# Tuning a helical minibinder against an XRE-family regulator

The binder covers a surface made of three short helical stretches and their adjoining loops, where hydrophobic side chains and exposed backbone lie beside acidic residues. This surface belongs to the XRE-family helix-turn-helix domain of a DNA-binding transcriptional regulator from Bacteroidota.

Target sequence: MAKTIYSKRRNFLSARLIQARETAGLTQTQFAEAGIISQTELSKIENGQRRVEFLLLLDLAELYAQPIEFFIPPQE

The 87-residue starting binder, which meets it through helices 2 and 3: QNKKEIKKQKKKVLKVVKKTKKVIKKAKKVVKKKDKEKVRAIAAQVEHYEKIARYSESLRKLKSVEKLLKIQMRQLKKLIKKAKKNQ

Folding the sequences together gives this model.
């Protein structure tokens, strides 16, 4: 359950990372074969246990074929 | 010398792109409706990886794309095999 605005943003990012990977047709293990991130670390960022560093997010967006805006929570 | 390695890896990745596109054509002909969406998604991803292969100057990225293309080619071959089994 999200308790802060930071928790909500992290949950949004985690959900979009999962969606991007699955849309690309890849399991965590398959993507880890690409050598950008280990399966364990990918699991941690996908379930919100670890922050996603910005340069890593740029690489993920490119390799998943998603614009970076896909991962940015909407602003009001 | 780093440019020489990047050029060599670009050629390698583009060769895999060509092979994967041939498998996509085969898959489009034989897969059923539910798997056509998967084939279209893979085809779009392969077009994206081709752009990376042509324009990236990152050896790490080019190596990653080569591996991802091979994974997607294996997925396509599984879909083809499934479609032929269900004929």
């Amino acid at each position: 359950m999200a308790k802060t605005i930071y928790s909500k943003r992290r949950n949004f990012l985690s959900a979009r990372l999962i969606q991007a990977r699955e849309t690309a047709g890849l399991t965590q293990t398959q993507f880890a074969e690409a050598g950008i991130i280990s399966q364990t670390e990918l699991s941690k960022i996908e379930n919100g246990q670890r922050r996603v560093e910005f340069l890593l997010l740029l690489d993920l967006a490119e390799l998943y074929a998603q614009p970076i805006e896909f991962f940015i929570p909407p602003q009001e | 010398q780093n440019k020489k390695e990047i050029k060599k890896q670009k050629k390698k990745v583009l060769k895999v792109v060509k092979k994967t596109k041939k498998v996509i054509k085969k898959a489009k002909k034989v897969v059923k409706k539910k798997d056509k969406e998967k084939v279209r998604a893979i085809a779009a991803q392969v077009e994206h990886y081709e752009k990376i292969a042509r324009y990236s100057e990152s050896l790490r990225k080019l190596k990653s794309v080569e591996k991802l293309l091979k994974i997607q080619m294996r997925q396509l071959k599984k879909l083809i095999k499934k479609a032929k089994k269900n004929q």

Nothing here has been tested at the bench, so all structures and binding effects are model predictions. Each variant is compared with the parent sequence, meaning the best design up to that point. Residues belong to the binder unless labelled as the target's.

## 1. Leu68 to Val, Gln72 to Val, Arg74 to Lys

On helix 3, Leu68 nestles against target Leu26, Phe31, Ala34 and Leu63. Gln72 hydrogen-bonds to the target's Ala24 backbone, and Arg74 forms a salt bridge with target Glu33.

The modelled interaction gets much weaker. Val68 only grazes target Leu26 and Ala34, and the other two new residues hold no steady contact. Valine is probably too short for this hydrophobic patch, though the lost polar bonds may matter too.

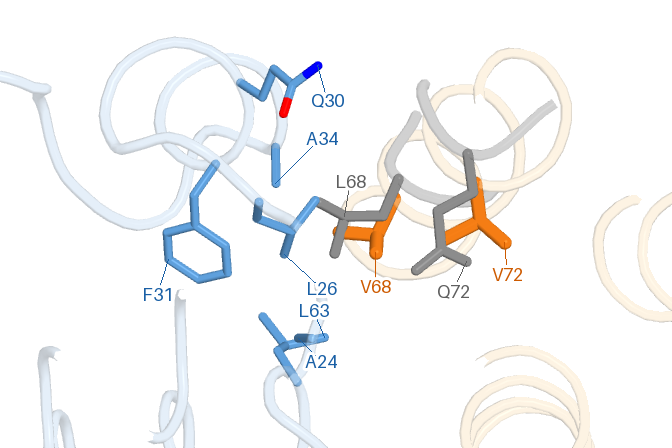
Leu68 to Val and Gln72 to Val near target Ala24, Leu26, Phe31 and Leu63, with old side chains gray, new ones orange and target residues blue. Each close-up shows one of several predicted models, with close polar atoms joined by dashes; only those that persist from model to model count as bonds in the text.

## 2. Ala41 to Leu, Val65 to Trp, Lys67 to Val

Ala41 on helix 2 brushes target Thr23. On helix 3, Val65 brushes target Leu63 and Lys67 rests on target Ala34.

The calculation disfavors this set. Leu41, Trp65 and Val67 reach target Thr23, Glu62 and Glu33 respectively, but Gln45 loses its backbone hydrogen bond, and Arg60 and Ser64 stop packing against target Ile36. The added bulk may disturb the fit.

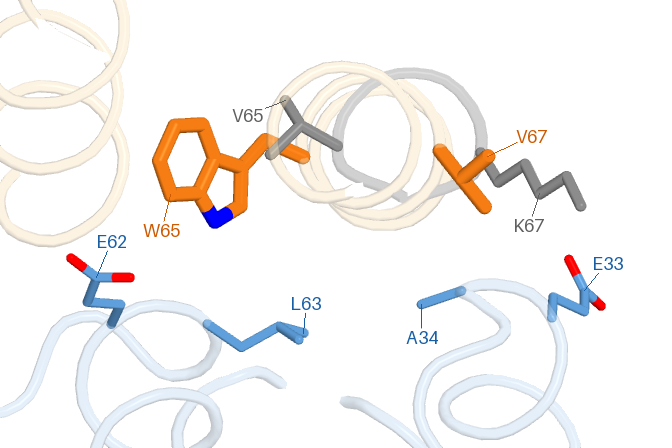
Lys67 to Val and Val65 to Trp beside target Glu33, Ala34, Glu62 and Leu63.

## 3. Ile52 to Gln, Ser64 to Ile, Leu68 to Glu

Ile52 on helix 2 leans on target Glu62. Ser64 on helix 3 touches target Ala34 and Ile36, bonding to the former's backbone, while Leu68 fills the hydrophobic patch.

These changes are predicted to be very harmful, and the model cannot place the binder reliably. Burying a charge at 68 is a plausible cause, although the other changes may contribute.

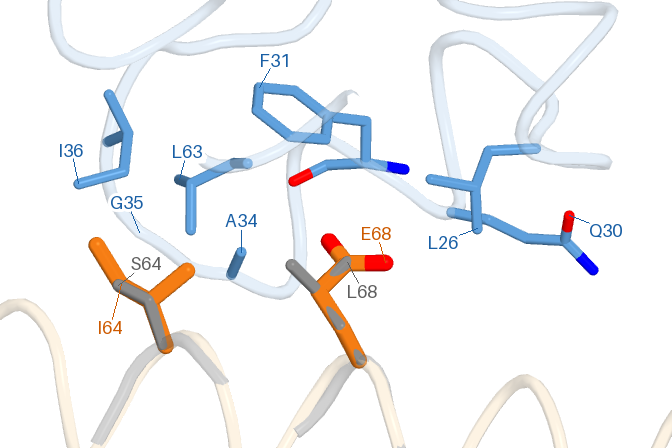
Leu68 to Glu and Ser64 to Ile, overlaid on the parent's pose near target Phe31, Ala34, Ile36 and Leu63.

## 4. Ala53 to Gly

Ala53, in helix 2, has no steady contact with the target.

The calculation strongly disfavors glycine, yielding no trustworthy complex. Contacts cannot explain this, but glycine's flexibility may destabilize the helix.

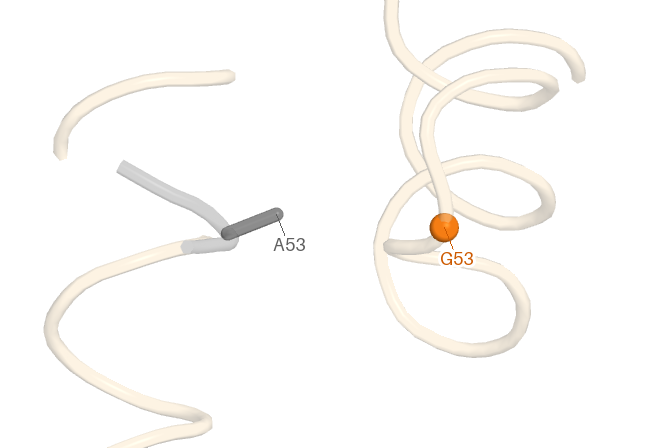
Ala53 to Gly, overlaid on the parent's pose, with no target residue close enough to draw.

## 5. Ala41 to Pro, Ile71 to Leu

Ala41 lightly touches target Thr23, and Ile71 on helix 3 lies against target Gln30 and Glu33.

The modelled interaction weakens. Pro41 keeps the light touch, while Leu71 packs against target Gln30 alone. Either leucine's different branching or proline's strain on the helix could be responsible.

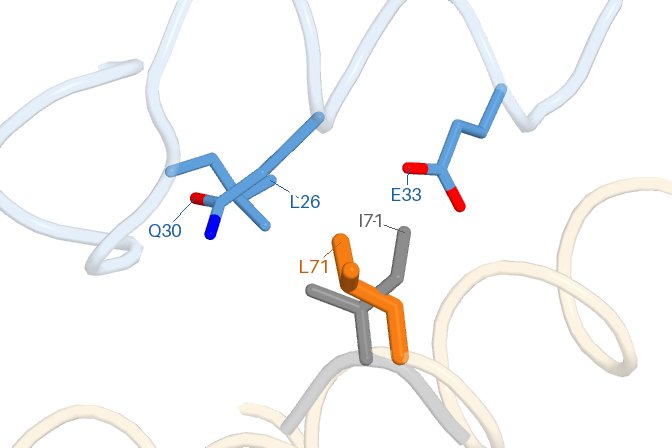
Ile71 to Leu beside target Leu26, Gln30 and Glu33.

## 6. Gln45 to Met, Leu68 to Arg

Gln45 on helix 2 touches target Ala24 and hydrogen-bonds to the target's Leu63 backbone. Leu68 occupies the hydrophobic patch.

The pair is predicted to do severe harm, leaving the binding arrangement uncertain. A charge at 68 is again a suspect, but methionine also cannot make glutamine's hydrogen bond.

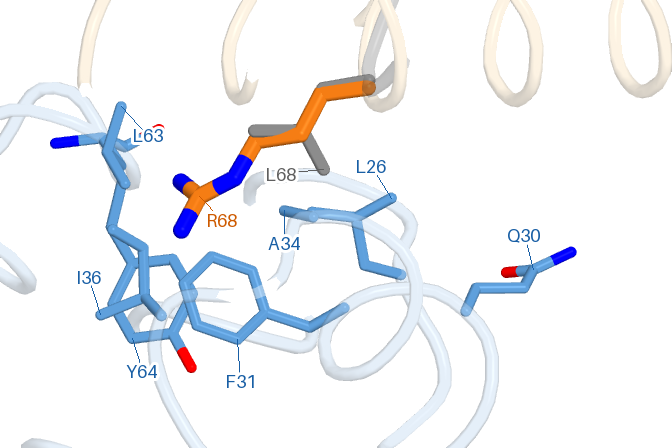
Leu68 to Arg, overlaid on the parent's pose among target Leu26, Phe31, Ala34 and Leu63.

## 7. Tyr49 to Arg

Tyr49 on helix 2 both packs against target Leu63 and hydrogen-bonds to its backbone.

Arginine is heavily disfavored by the calculation, and no dependable pose emerges. A flexible, charged chain is probably a poor substitute for a ring that covers a leucine while positioning a hydroxyl.

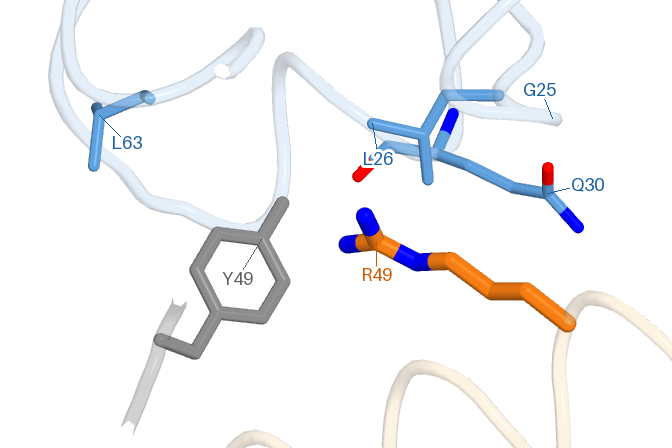
Tyr49 to Arg, overlaid on the parent's pose near target Leu26 and Leu63.

## 8. Val65 to Ala, Gln75 to Ile

Val65 skims target Leu63. Gln75 on helix 3 hydrogen-bonds to target Gln30 and the backbone of target Gly25.

Together they are predicted to be harmful. Ala65 loses touch, Ile75 merely rests on target Gln30, and Leu68 stops packing against target Leu26. Losing glutamine's hydrogen bonds is a likely cost, though it is not tested alone.

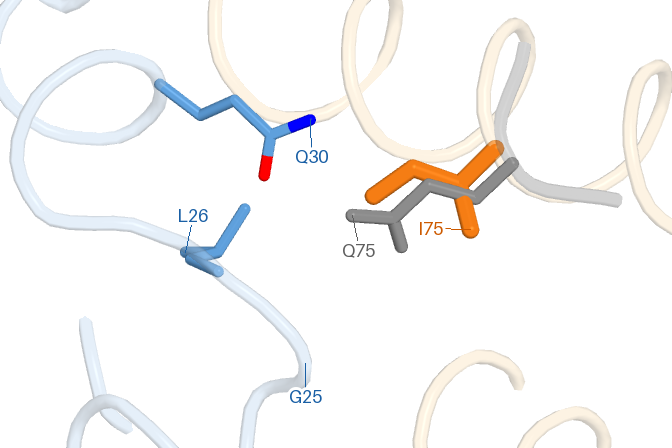
Gln75 to Ile beside target Gly25, Leu26 and Gln30.

## 9. Ile71 to Val

Ile71 sits against target Gln30 and Glu33.

The modelled interaction gets stronger, so Val71 joins the parent sequence. It keeps both contacts, and Lys67 now also reaches target Glu33. Removing one carbon while keeping the branch near the backbone may let the helices settle together better.

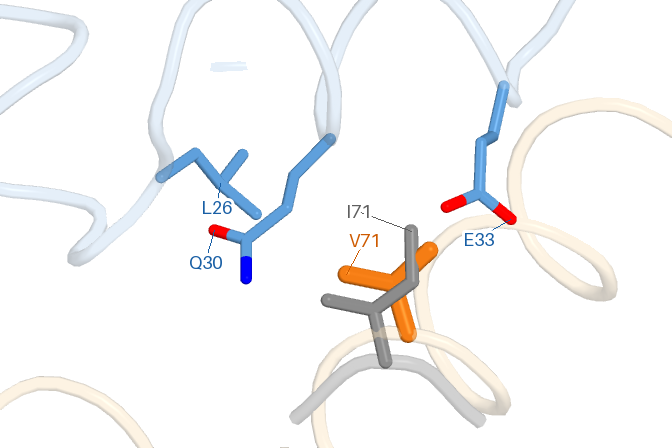
Ile71 to Val next to target Leu26, Gln30 and Glu33.

## 10. Ala41 to Thr, Lys67 to Arg

Ala41 grazes target Thr23, while Lys67 lies along target Glu33 and Ala34.

The calculation favors the pair, and both are carried forward. Thr41 lightly touches target Thr23 through Gly25. Arg67 keeps lysine's contacts and adds a hydrogen bond to the target's Ala34 backbone, although Gln72 loses its own backbone bond. Either change could supply the gain.

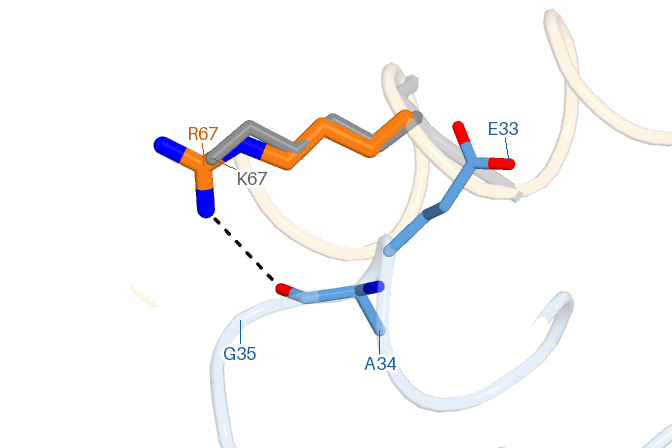
Lys67 to Arg beside target Glu33, Ala34 and Gly35.

## 11. Ser64 to Ala, Arg67 to Lys

Both Ser64 and Arg67 touch target Ala34 and hydrogen-bond to its backbone; Arg67 also touches target Glu33.

The changes are predicted to be harmless, but the parent sequence stays. Both bonds disappear, as does Tyr49's, while Ala64 and Arg60 gain packing against target Ile36. Packing may offset the losses, and Arg67's bond looks dispensable here.

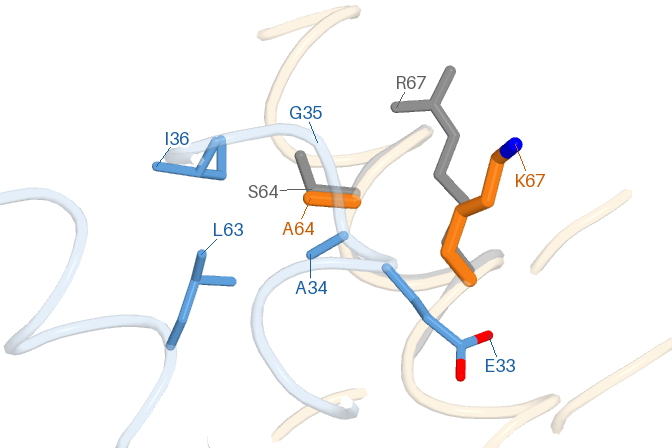
Ser64 to Ala and Arg67 to Lys near target Glu33, Ala34 and Ile36.

## 12. Ser64 to Ala

This time only Ser64, with its packing and hydrogen bond at target Ala34, is replaced.

The modelled interaction is essentially unchanged, and the change is not kept. Ala64 touches target Ala34 and Ile36, and Arg60 again reaches that isoleucine. A small side chain seems to suffice, with or without a hydroxyl.

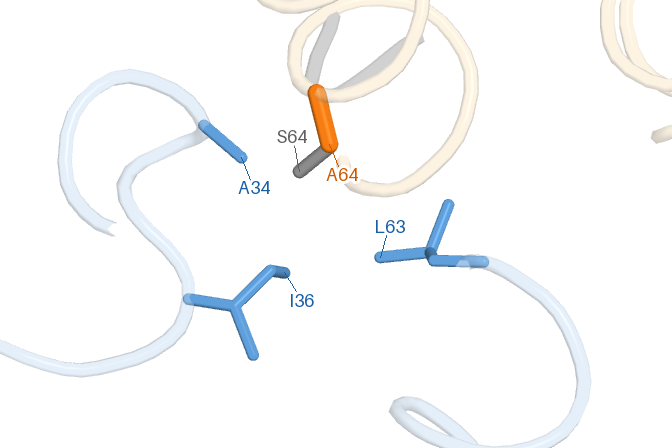
Ser64 to Ala near target Ala34, Ile36 and Leu63.

## 13. Arg54 to Lys

Arg54 on helix 2 makes no lasting target contact.

The calculation has no real preference, so arginine stays. Lys54 also remains clear of the target, though Thr41 now packs against target Ala24. Keeping the same charge away from the interface probably disturbs little.

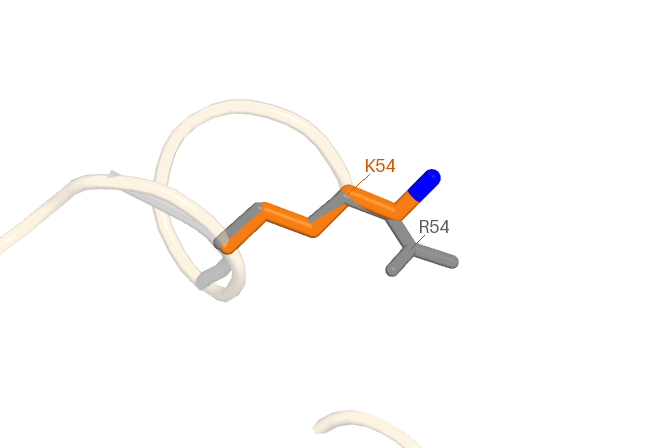
Arg54 to Lys, with no target residue near enough to show.

## 14. Tyr49 to Val

In the current parent sequence, Tyr49 hydrogen-bonds to the target's Leu63 backbone.

With valine, the modelled interaction is weaker. Val49 has no steady contact, presumably because it lacks both tyrosine's reach and its hydroxyl. Given the arginine result, length alone seems insufficient too.

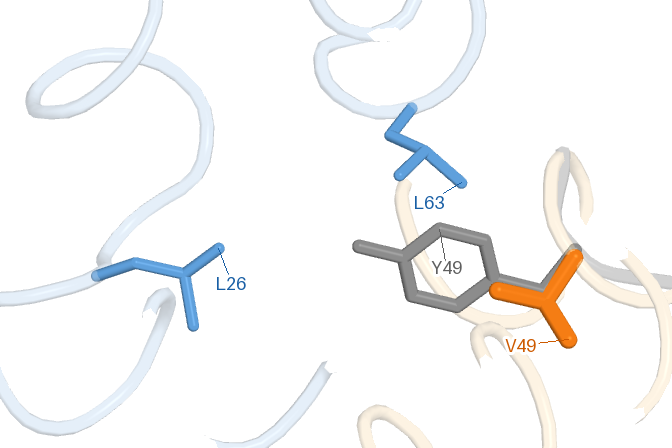
Tyr49 to Val near target Leu26 and Leu63.

## 15. Ala44 to Lys

Ala44 on helix 2 does not steadily engage the target.

Lysine is predicted to be harmless but no better, and is not adopted. It finds no partner either, and probably sits in solvent.

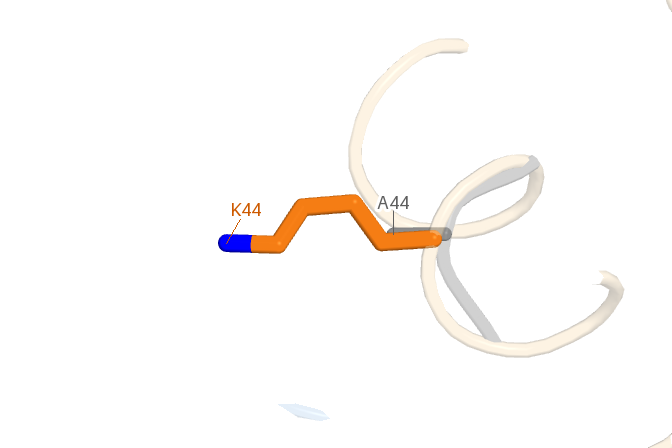
Ala44 to Lys, with no target residue within drawing range.

## 16. Lys8 to Ala, Ser64 to Ala, Gln72 to Tyr

Lys8 on helix 1 has no steady target contact. Ser64 bonds to the target's Ala34 backbone, and Gln72 now only brushes target Ala24.

This combination is predicted to be helpful, and all three enter the parent sequence. Tyr72 restores the hydrogen bond to the target's Ala24 backbone and packs against target Leu26. Ala64 and Arg60 reach target Ile36, while Thr41 and Tyr49 gain packing. Since Ala64 alone is neutral, tyrosine is a plausible contributor, but an indirect effect of Ala8, which touches no target residue, cannot be excluded.

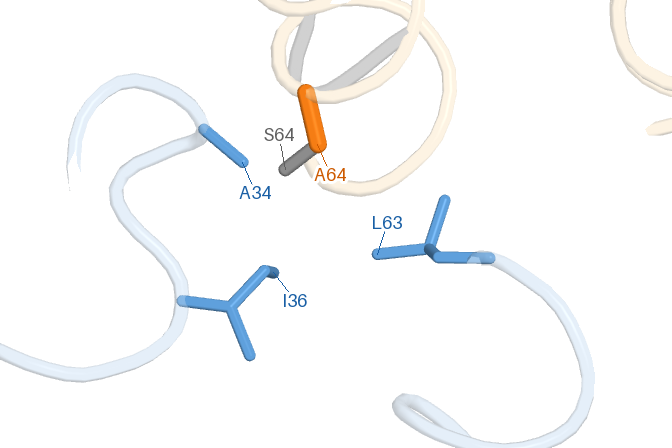
Ser64 to Ala beside target Ala34, Ile36 and Leu63.

## 17. Gln45 to Phe

Gln45 rests on target Ala24 and bonds to the target's Leu63 backbone.

The modelled interaction holds about level, so glutamine remains. Phe45 covers target Ala24, Tyr64 and Ala65, but the hydrogen bond goes and Leu68 stops packing against target Leu63. Gains and losses apparently cancel.

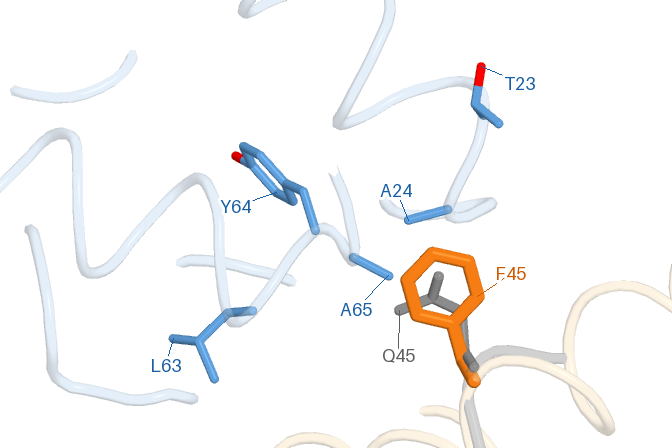
Gln45 to Phe among target Ala24, Leu63, Tyr64 and Ala65.

## 18. Tyr49 to Ile, Ile52 to Asn, Val71 to Asn

Tyr49 packs and hydrogen-bonds at target Leu63, Ile52 leans on target Glu62, and Val71 touches target Gln30 and Glu33.

The calculation disfavors the trio. Ile49 loses contact, Asn52 only grazes its partner, and Gln45 loses its backbone bond. Asn71 hydrogen-bonds to target Glu33 and Lys61 gains a salt bridge with target Asp59, but these seem not to compensate. The result fits the earlier cost of removing Tyr49.

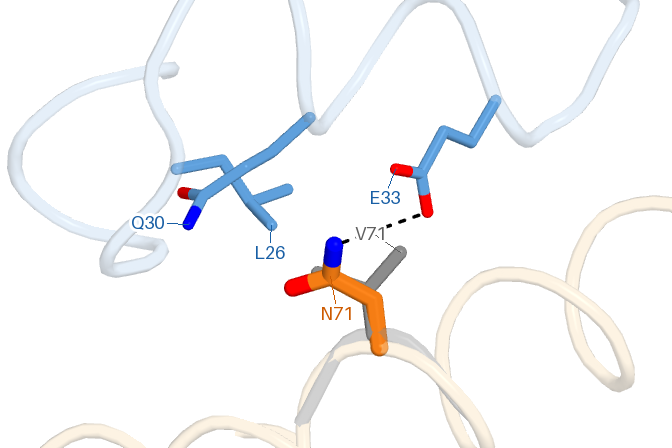
Val71 to Asn beside target Leu26, Gln30 and Glu33.

## 19. Gln45 to Trp, Arg60 to His

Gln45 contacts target Ala24 and Leu63. Arg60 on helix 3 touches target Ile36 and forms a salt bridge with target Asp59.

The pair is predicted to be neutral and is not kept. Trp45 spreads over target Thr23, Ala24, Tyr64 and Ala65, while His60 hydrogen-bonds to target Asp59 and Lys61 forms a salt bridge with it. Gln45's hydrogen bond and some packing by Thr41 and Leu68 are lost, which may balance the gains.

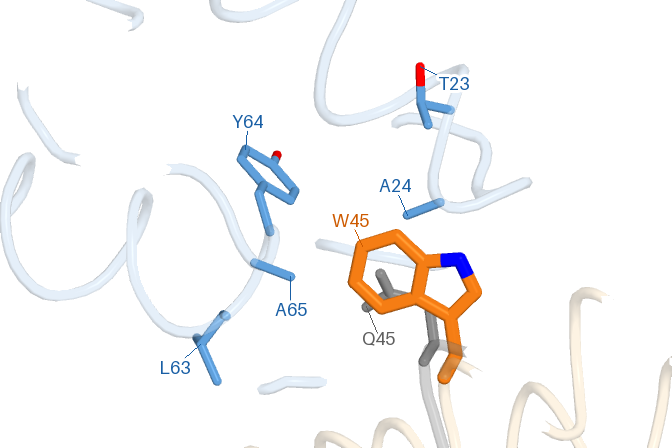
Gln45 to Trp near target Thr23, Ala24, Tyr64 and Ala65.

## What this target wants from a binder

Variant 16 is the best overall, with a confidently modelled interface and a predicted interaction far stronger than the starting design's. It carries Ala8, Thr41, Ala64, Arg67, Val71 and Tyr72.

Its sequence: QNKKEIKAQKKKVLKVVKKTKKVIKKAKKVVKKKDKEKVRTIAAQVEHYEKIARYSESLRKLKAVERLLKVYMRQLKKLIKKAKKNQ

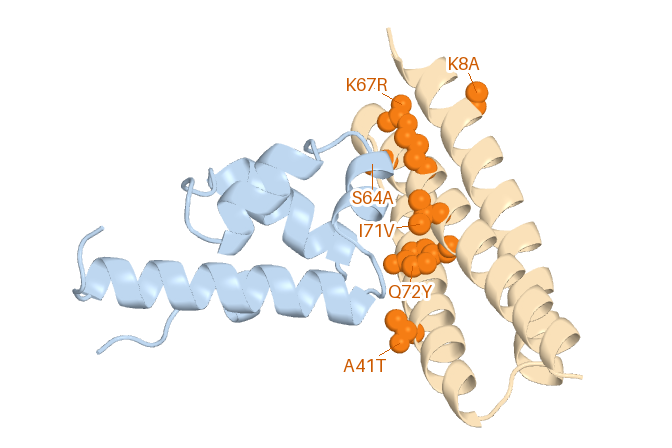
The final complex, with the target pale blue, the binder pale orange and side chains that differ from the start as orange spheres.

The predictions favor a hydrophobic center ringed by hydrogen bonds to the target's backbone. Leu68 supplies that center against target Phe31, Ala34 and Leu63, although its replacements were only tried alongside other changes. Tyrosine is preferred at 49 for target Leu63, and tyrosine at 72 offers a similar mix of packing and bonding at target Ala24 and Leu26. Compact valine suits 71, and alanine or serine suits 64.

Around the rim, the favored design keeps Gln75 for target Gly25 and Gln30, and His48 and Ile52 for target Glu62. Arg60, Lys61 and Arg74 pair with target Asp59, Glu62 and Glu33 respectively. Position 45 accepts glutamine or an aromatic ring, and 67 appears to accept arginine or lysine.

The calculations argue against replacing Tyr49 with arginine or a small aliphatic residue, against glycine at 53 and, less directly, against shortening or charging position 68.